# An antibody Fv against a fungal CFEM domain

The starting design was an antibody Fv whose heavy chain (HC) lay on a hydrophobic patch of the target, with its light chain (LC) against neighbouring charged residues. The target was a CFEM domain-containing protein from Sordariomycetes. All structures and effects on binding were computed predictions, not measurements.

Target: MQFKTVLVALVAAVASAQDISKIPICAISCFLNNTSGTGCSSVFDFKCLCGNAPYFGRVQACATTACSAADQAKTLAWAKGTCSSVGVPLPE

Starting design: VH: QVQLVQSGAEVKKPGASVKVSCKAFGYTFKYFYIHWVRQAPGQGLEWVGWIAIKNGKTRYAQKFQGRVTMTRDTSISTAYMELSRLRSDDTAVYYCARAYLYQSGILFSWGQGTMVTVSS VL: DIQMTQSPSSVSASVGDRVTIACQASQYISNKLNWYQQRPGKAPQLLIYAADDLYSGVPSRFSGSGSGTDFTLTINSLQPEDFATYYCQQSYSDPVTFGGGTKLEIK

Modelled complex:
Amino acid sequence: MQFKTVLVALVAAVASAQDISKIPICAISCFLNNTSGTGCSSVFDFKCLCGNAPYFGRVQACATTACSAADQAKTLAWAKGTCSSVGVPLPE
Amino acid sequence: QVQLVQSGAEVKKPGASVKVSCKAFGYTFKYFYIHWVRQAPGQGLEWVGWIAIKNGKTRYAQKFQGRVTMTRDTSISTAYMELSRLRSDDTAVYYCARAYLYQSGILFSWGQGTMVTVSS
Amino acid sequence: DIQMTQSPSSVSASVGDRVTIACQASQYISNKLNWYQQRPGKAPQLLIYAADDLYSGVPSRFSGSGSGTDFTLTINSLQPEDFATYYCQQSYSDPVTFGGGTKLEIK
């Protein structure tokens, strides 16, 4: 069994992960500016942030005023996909 | 609403330097890249460089290396571009534009532009 | 550096027309293609980012498509305010680079 086959599969899985360029621009500052009190080390540490329900509550509230309804839906979908990809899925 | 306001028009002689300012009004200044893009009369857009506001790191287009310096003063939310040893083909409108950290290069907000005229 | 080639360099069209502008990158840029509108005497404004996402406040008659190297901007039902110059721009790698522009003129 070749180690090379496992690396190819891992690269493909990583390539399907988060794409920060697809976060709606109206929502970017919502993610950046609401990290107080999370205990996470950086503004896009989603492995840590996805476990913080108050953080996503603040992001959602921010996006409600900053984004159109369509961009709010895109923001939620992006967040759900990203948290799922780092193994800490958001609750339904 | 975040807004970029640039300093006024400049007329310079060849060999001089110019320093253009770009003041950001908004919630948080530190999470941006400020790009500088110029446009000669009747021409397209030409990238000059960027500065990362958080740490002051810069990147310049090769043709401007050695002649351009980009700085920022976070206490007054202002970025600067200084271009030295001016020549007539530096005559252009100079724009500042911003991108968020991690979406660098998506220039979602632009200053009004600063006309720099280089003539003898 | 990644070269961006726009075509056509200019186009004449009437109000109500559908206009398509092409942009080709010299190498793979994923979805990292942005479109800007510049009206005469004004700064550029972002229209579309990440190939196909409309920026806030941009009318739905604008749309983008493509990935990899070939991208298009489409304007459906052209309006008087759409007569401007359009630029594509890649944000895949430094230095960011712009296409040469497409001037859209009223017929």
């Amino acid at each position: 069994m070749q180690f090379k086959t496992v690396l190819v599969a891992l690269v493909a899985a990583v390539a399907s992960a988060q794409d920060i360029s697809k976060i709606p621009i109206c929502a970017i500052s919502c993610f950046l500016n609401n990290t107080s009190g999370t205990g996470c080390s950086s503004v896009f540490d989603f492995k840590c942030l996805c476990g913080n329900a108050p953080y996503f509550g603040r992001v959602q509230a921010c996006a409600t005023t900053a984004c159109s309804a369509a961009d709010q839906a895109k923001t939620l979908a992006w967040a759900k996909g990203t948290c799922s990809s780092v193994g800490v899925p958001l609750p339904e | 609403q975040v807004q970029l306001v640039q300093s006024g028009a400049e007329v310079k002689k060849p060999g001089a330097s110019v320093k253009v300012s770009c003041k950001a009004f908004g919630y948080t200044f530190k999470y941006f890249y400020i790009h500088w893009v110029r446009q000669a009369p009747g021409q397209g857009l030409e990238w000059v460089g960027w500065i990362a506001i958080k740490n002051g790191k810069t990147r310049y287009a090769q043709k401007f290396q050695g002649r351009v310096t980009m700085t920022r003063d976070t206490s007054i939310s202002t970025a600067y571009m200084e271009l030295s040893r001016l020549r007539s083909d530096d005559t252009a409108v100079y724009y500042c534009a911003r991108a968020y950290l991690y979406q660098s290069g998506i220039l979602f907000s632009w200053g009004q532009g600063t006309m720099v005229t280089v003539s003898s | 550096d990644i070269q961006m080639t726009q075509s056509p360099s200019s186009v004449s069209a009437s109000v109500g027309d559908r206009v398509t502008i092409a942009c080709q990158a010299s190498q793979y840029i994923s979805n990292k293609l942005n479109w800007y509108q510049q009206r005469p005497g004004k700064a550029p404004q972002l229209l579309i980012y990440a190939a196909d996402d409309l920026y806030s406040g941009v009318p739905s008659r604008f749309s983008g498509s493509g990935s990899g190297t070939d991208f298009t901007l489409t304007i459906n039902s052209l309006q008087p305010e759409d007569f401007a110059t359009y630029y594509c721009q890649q944000s895949y790698s430094d230095p960011v680079t712009f296409g040469g522009g497409t001037k859209l003129e009223i017929k």

Numbering runs sequentially along each chain. In CDR-H3, HC Tyr102 rested against target Ile20, Val43 and Phe44, while HC Gln103 hydrogen-bonded to the target backbone. HC Tyr100 and Phe108 joined LC Tyr49 and Tyr55 around target Ile25. LC Lys32 paired with target Asp19, and LC Asp52 and Asp53 with target lysines.

Each round was compared with the template, the best design so far.

## The light-chain polar contacts

Round 1 combined HC p.Thr28Ser with LC p.Tyr49Ser and p.Asp53Glu. Predicted affinity was much lower. LC Tyr49 had covered target Ile25 and bonded to its backbone, a reach serine lacks, while LC Asp53 had paired with target Lys22 and Lys74. The variant could not be placed reliably, leaving the cause uncertain.

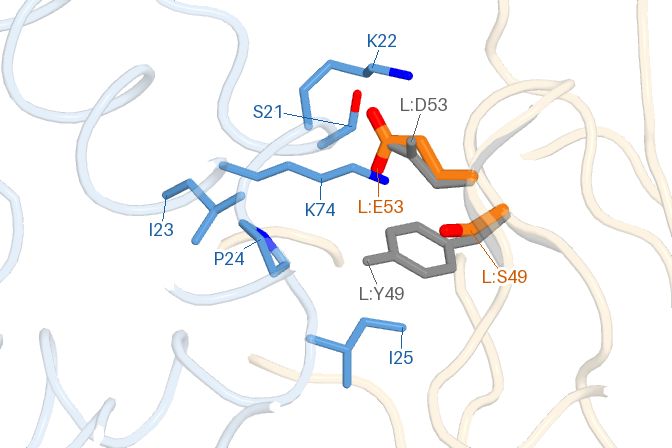
LC p.Asp53Glu and p.Tyr49Ser are overlaid on the template pose near target Lys22, Ile25 and Lys74, with old side chains gray, new ones orange and target residues blue. Dashes in these pictures mark polar contacts in a single prediction; the description keeps to bonds found in a majority of the models.

In round 2, LC p.Tyr49Glu and p.Asp52Lys were predicted to impair binding. No dependable pose emerged, but the pair removed a ring from target Ile25 and reversed a charge facing target Lys22. Either could plausibly be costly.

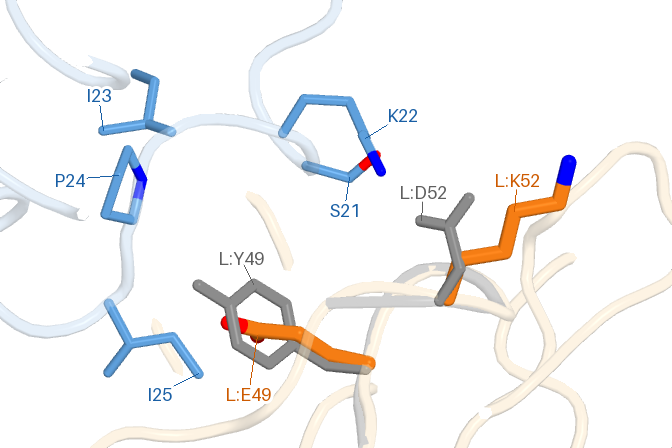
LC p.Tyr49Glu and p.Asp52Lys are overlaid on the template pose beside target Lys22 and Ile25.

Round 3 paired HC p.Thr28Ser with LC p.Asn31Ser, and the modelled interaction got weaker. HC Thr28 had only grazed target Asn33, whereas LC Asn31 had hydrogen-bonded to target Asp19. Serine may be too short for that bond, though the pose was too uncertain to tell.

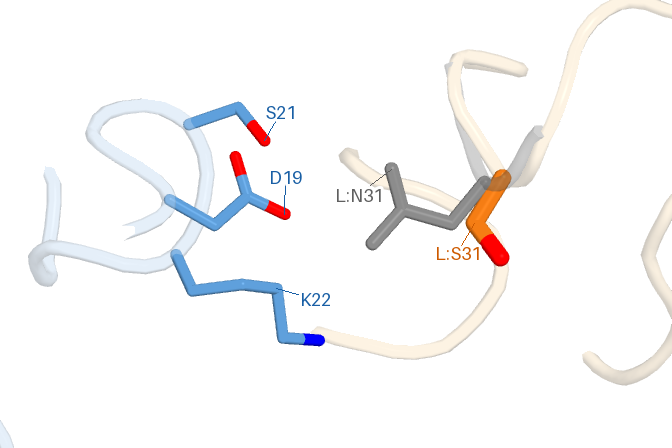
LC p.Asn31Ser is overlaid on the template pose near target Asp19.

## CDR-H3 and its surroundings

Round 4 introduced HC p.Tyr102Phe and LC p.Asp53Ser, which were predicted to stabilize the complex greatly. HC Phe102 kept the tyrosine's partners and added target Ile23, Ile28, Leu32 and Phe46, while HC Leu101 gained target Phe44. LC Ser53 replaced two salt bridges with a hydrogen bond to target Lys22. Fuller burial of the ring was a plausible benefit, although neither substitution was tested alone. Both entered the template.

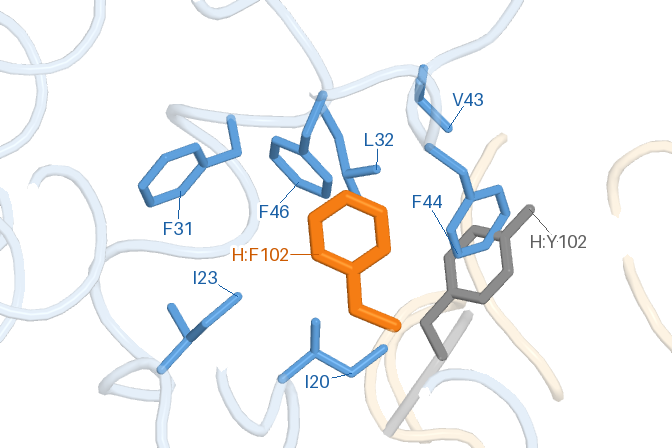
HC p.Tyr102Phe is shown among target Ile20, Ile23, Leu32, Phe44 and Phe46.

For round 5, HC p.Tyr31Asn and p.Leu101Trp, the predicted effect was negative. HC Asn31 retained target Leu32 but lost Val43, and HC Trp101 met target Phe44 just as leucine had. HC Tyr100 and Phe102 also lost contacts, suggesting that the loop sat less snugly.

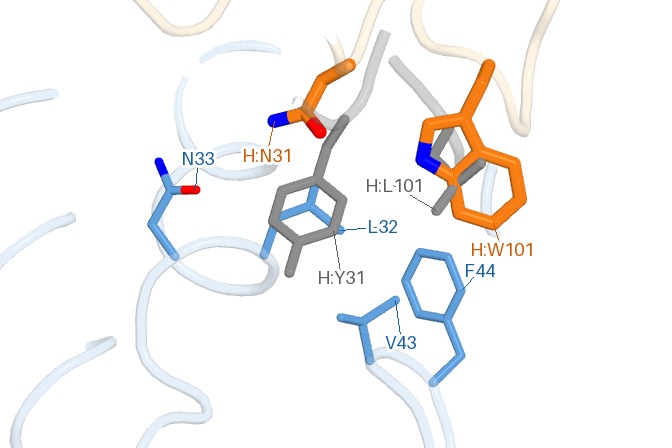
HC p.Leu101Trp and p.Tyr31Asn appear with target Leu32, Val43 and Phe44.

Round 6 made HC p.Phe102Tyr with LC p.Ser53Asp and p.Asp94Asn, and predicted affinity was lower. The salt bridges of LC Asp53 returned, but HC Tyr102 no longer reached target Ile23, Ile28 or Phe46. LC position 94 gave up only a marginal contact, so thinner hydrophobic packing seemed the likelier cause.

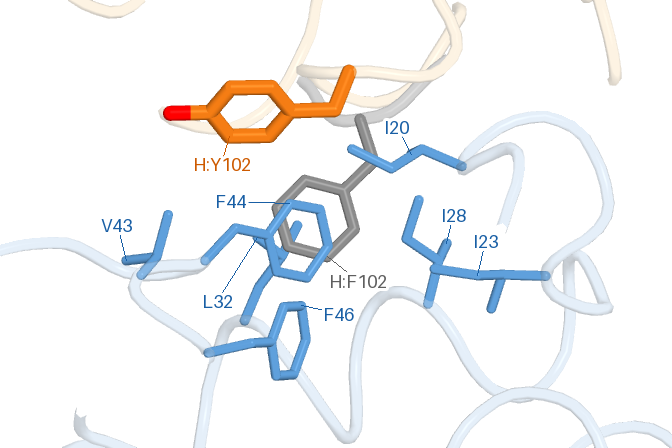
HC p.Phe102Tyr is shown with target Ile23, Ile28, Val43 and Phe46.

In round 7, HC p.Phe102Leu and LC p.Ser53Asp left predicted affinity about the same. The smaller leucine lost target Ile23, Val43 and Phe46, while aspartate regained both salt bridges. These effects may have cancelled. The template was retained.

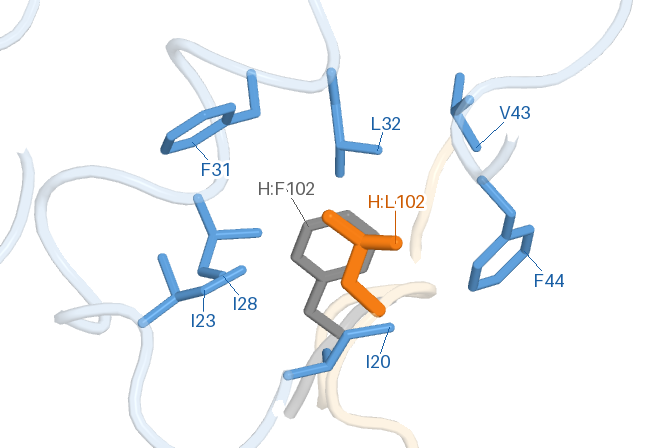
HC p.Phe102Leu appears among target Ile20, Ile28, Leu32 and Phe44.

Round 8, HC p.Thr28His with p.Gln103Phe, was predicted to destabilize the complex severely. HC Gln103 had hydrogen-bonded to the backbone of target Ile20, Ser21 and Ile23, which a phenyl ring cannot do. That loss was a likely contributor, but there was no trustworthy pose to check.

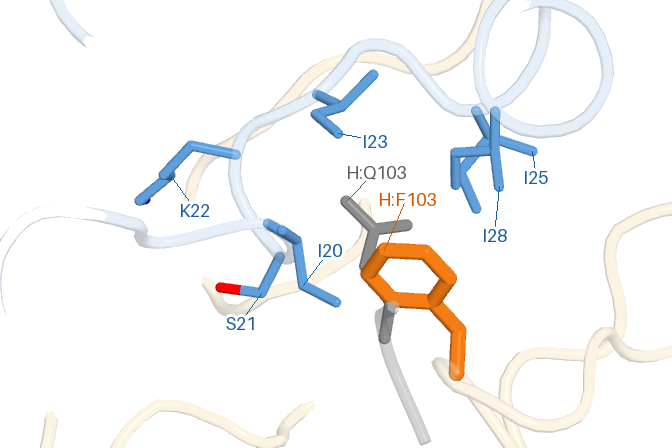
HC p.Gln103Phe is shown beside target Ile20, Ser21 and Ile23.

## CDR-H1, CDR-L2 and the central patch

Round 9 combined HC p.Phe32Leu and LC p.Ser53Asp, and the modelled interaction got much stronger. LC Asp53 exchanged serine's hydrogen bond for salt bridges to target Lys22 and Lys74, a natural match for a carboxylate. HC position 32 made no lasting target contact before or after. Since the same aspartate had accompanied no gain in rounds 6 and 7, HC Leu32 may have helped indirectly. Both substitutions were carried forward.

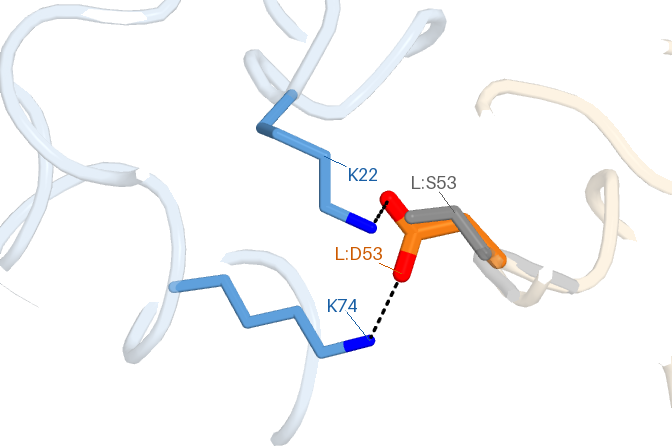
LC p.Ser53Asp appears with target Lys22 and Lys74.

In round 10, HC p.Phe102Leu and p.Ile106Asp were predicted to impair binding. Leucine lost target Ile20, Ile23, Val43 and Phe46, this time with no new salt bridges to compensate. The aspartate gave up isoleucine's light touch on target Ser21 and Ile25, and its charge may have been unwelcome there.

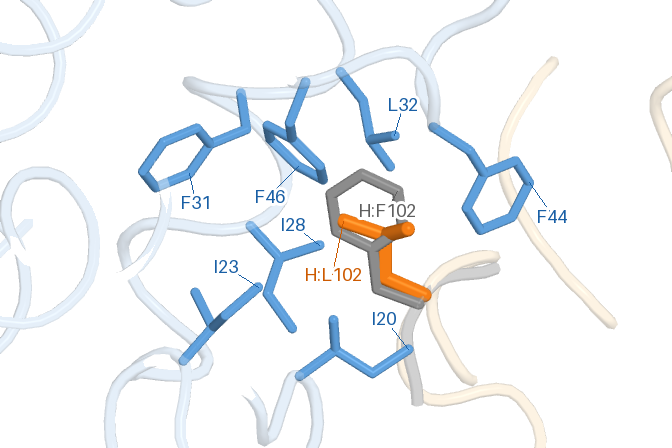
HC p.Phe102Leu is shown with target Ile20, Ile23, Phe44 and Phe46.

Round 11 brought HC p.Thr28Leu, HC p.Leu101Tyr and LC p.Ala50Tyr, with a negative predicted effect. HC Leu28 gained packing but lost the hydrogen bond that threonine made to target Asn33 in this template. HC Tyr101 scarcely reached target Phe44, and LC Tyr50 traded alanine's contacts with target Lys22 for a bond to the target Ser21 backbone. As in round 5, HC Tyr100 and Phe102 lost contacts, perhaps displaced by the added bulk.

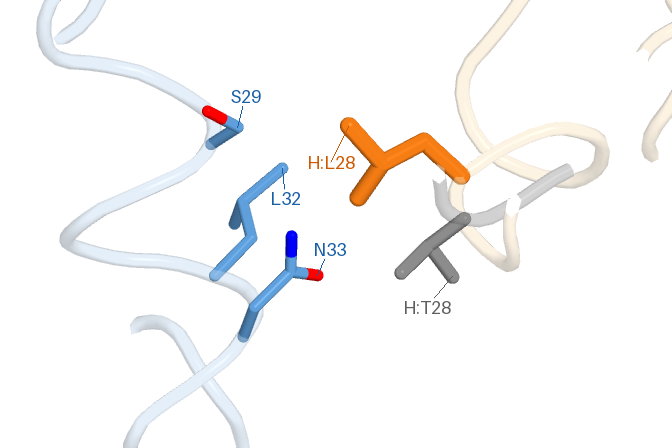
HC p.Thr28Leu appears beside target Ser29, Leu32 and Asn33.

With HC p.Tyr31Leu and LC p.Asp52Arg in round 12, predicted affinity was far lower. HC Tyr31 had lain against target Leu32 and Val43, and LC Asp52 had paired with target Lys22. The new pose was unresolved, but repulsion from that lysine would fit both this result and round 2.

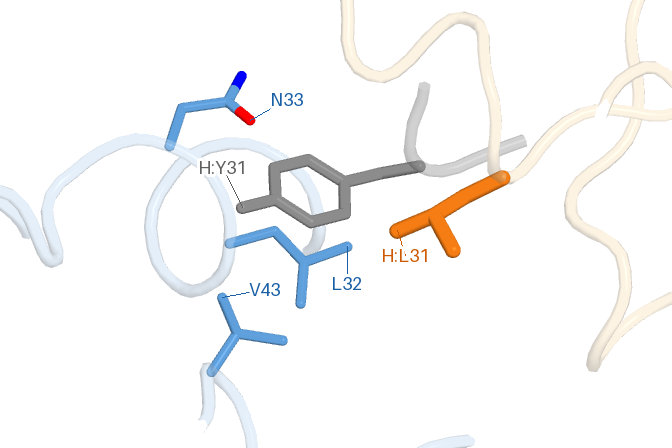
HC p.Tyr31Leu is shown near target Leu32, Asn33 and Val43.

Round 13, LC p.Asp52Glu with p.Asp53Ala, was predicted to destabilize the complex strongly. Both aspartates had engaged target Lys22, and no reliable pose remained without them. Glutamate keeps the charge but moves it outward, while alanine lacks even serine's hydrogen-bonding group, so the pair may have left that lysine poorly held.

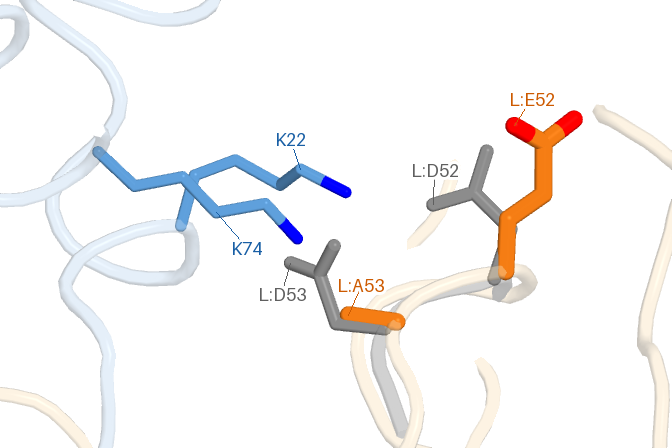
LC p.Asp53Ala and p.Asp52Glu are overlaid on the template pose near target Lys22 and Lys74.

## The middle of CDR-H3

In round 14, HC p.Phe102Tyr, HC p.Ser104Ile and LC p.Asp94Asn were predicted to improve binding. HC Tyr102 kept all of phenylalanine's partners, added target Phe31 and hydrogen-bonded to the backbone of target Val43. The other two positions had no persistent target contact before or after. The contrast with round 6 suggested that the surrounding residues governed how well tyrosine fitted. All three joined the template.

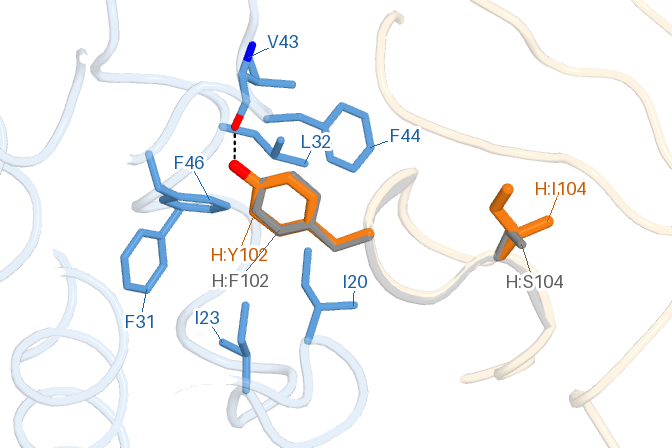
HC p.Phe102Tyr and p.Ser104Ile appear with target Phe31, Val43 and Phe44.

Round 15 made HC p.Leu101Trp and p.Gln103Tyr, and the modelled interaction got much weaker. Large rings replaced the leucine on target Phe44 and the glutamine that gripped the target backbone. No convincing pose was found, but crowding and lost hydrogen bonds would agree with rounds 5, 8 and 11.

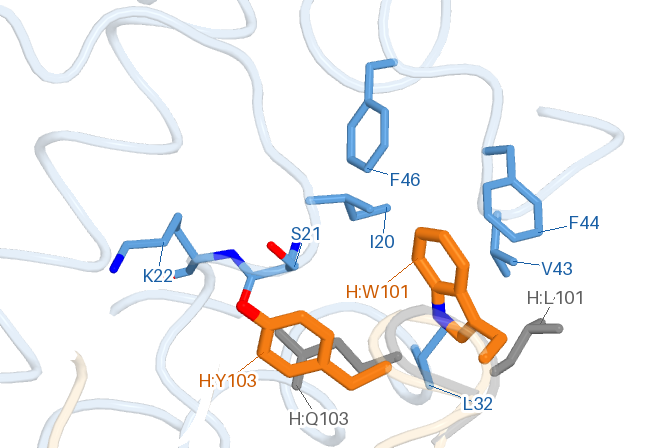
HC p.Gln103Tyr and p.Leu101Trp are overlaid on the template pose near target Ile20, Ser21 and Phe44.

## The whole interface

The best design came from round 14: VH: QVQLVQSGAEVKKPGASVKVSCKAFGYTFKYLYIHWVRQAPGQGLEWVGWIAIKNGKTRYAQKFQGRVTMTRDTSISTAYMELSRLRSDDTAVYYCARAYLYQIGILFSWGQGTMVTVSS VL: DIQMTQSPSSVSASVGDRVTIACQASQYISNKLNWYQQRPGKAPQLLIYAADDLYSGVPSRFSGSGSGTDFTLTINSLQPEDFATYYCQQSYSNPVTFGGGTKLEIK

Its predicted affinity was much higher than at the start, and its interface was modelled with confidence. Yet it differed only by HC p.Phe32Leu, HC p.Ser104Ile and LC p.Asp94Asn. None steadily touched the target, so their joint effect was presumably indirect, perhaps through the seating of CDR-H3.

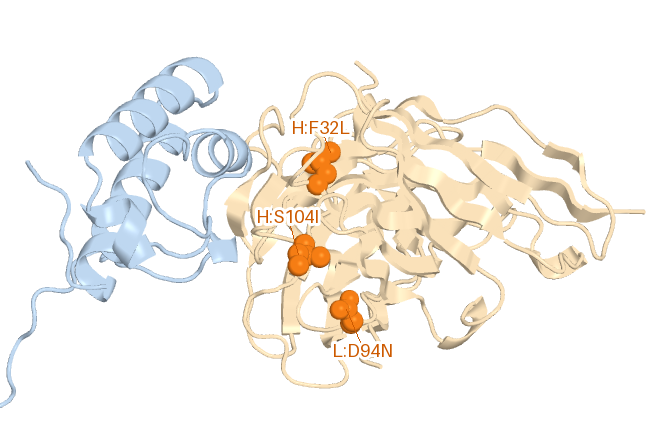
The final complex is shown with the target pale blue, the binder pale orange and side chains that differ from the start as orange spheres.

The predictions favored an aromatic ring at HC 102, settled among the target's hydrophobic side chains and flanked by leucine at HC 101 and a backbone-bonding glutamine at HC 103. HC Tyr31, Tyr100 and Phe108 and LC Tyr49 and Tyr55 supplied further packing. On the polar side, they favored LC Asn31 and Lys32 at target Asp19, and LC Asp52 and Asp53 at the target lysines, with serine workable at LC 53.

The changes to avoid, each seen only alongside others, were large rings at HC 101 or 103, positive charge at LC 52, and loss of the tyrosines at HC 31 or LC 49.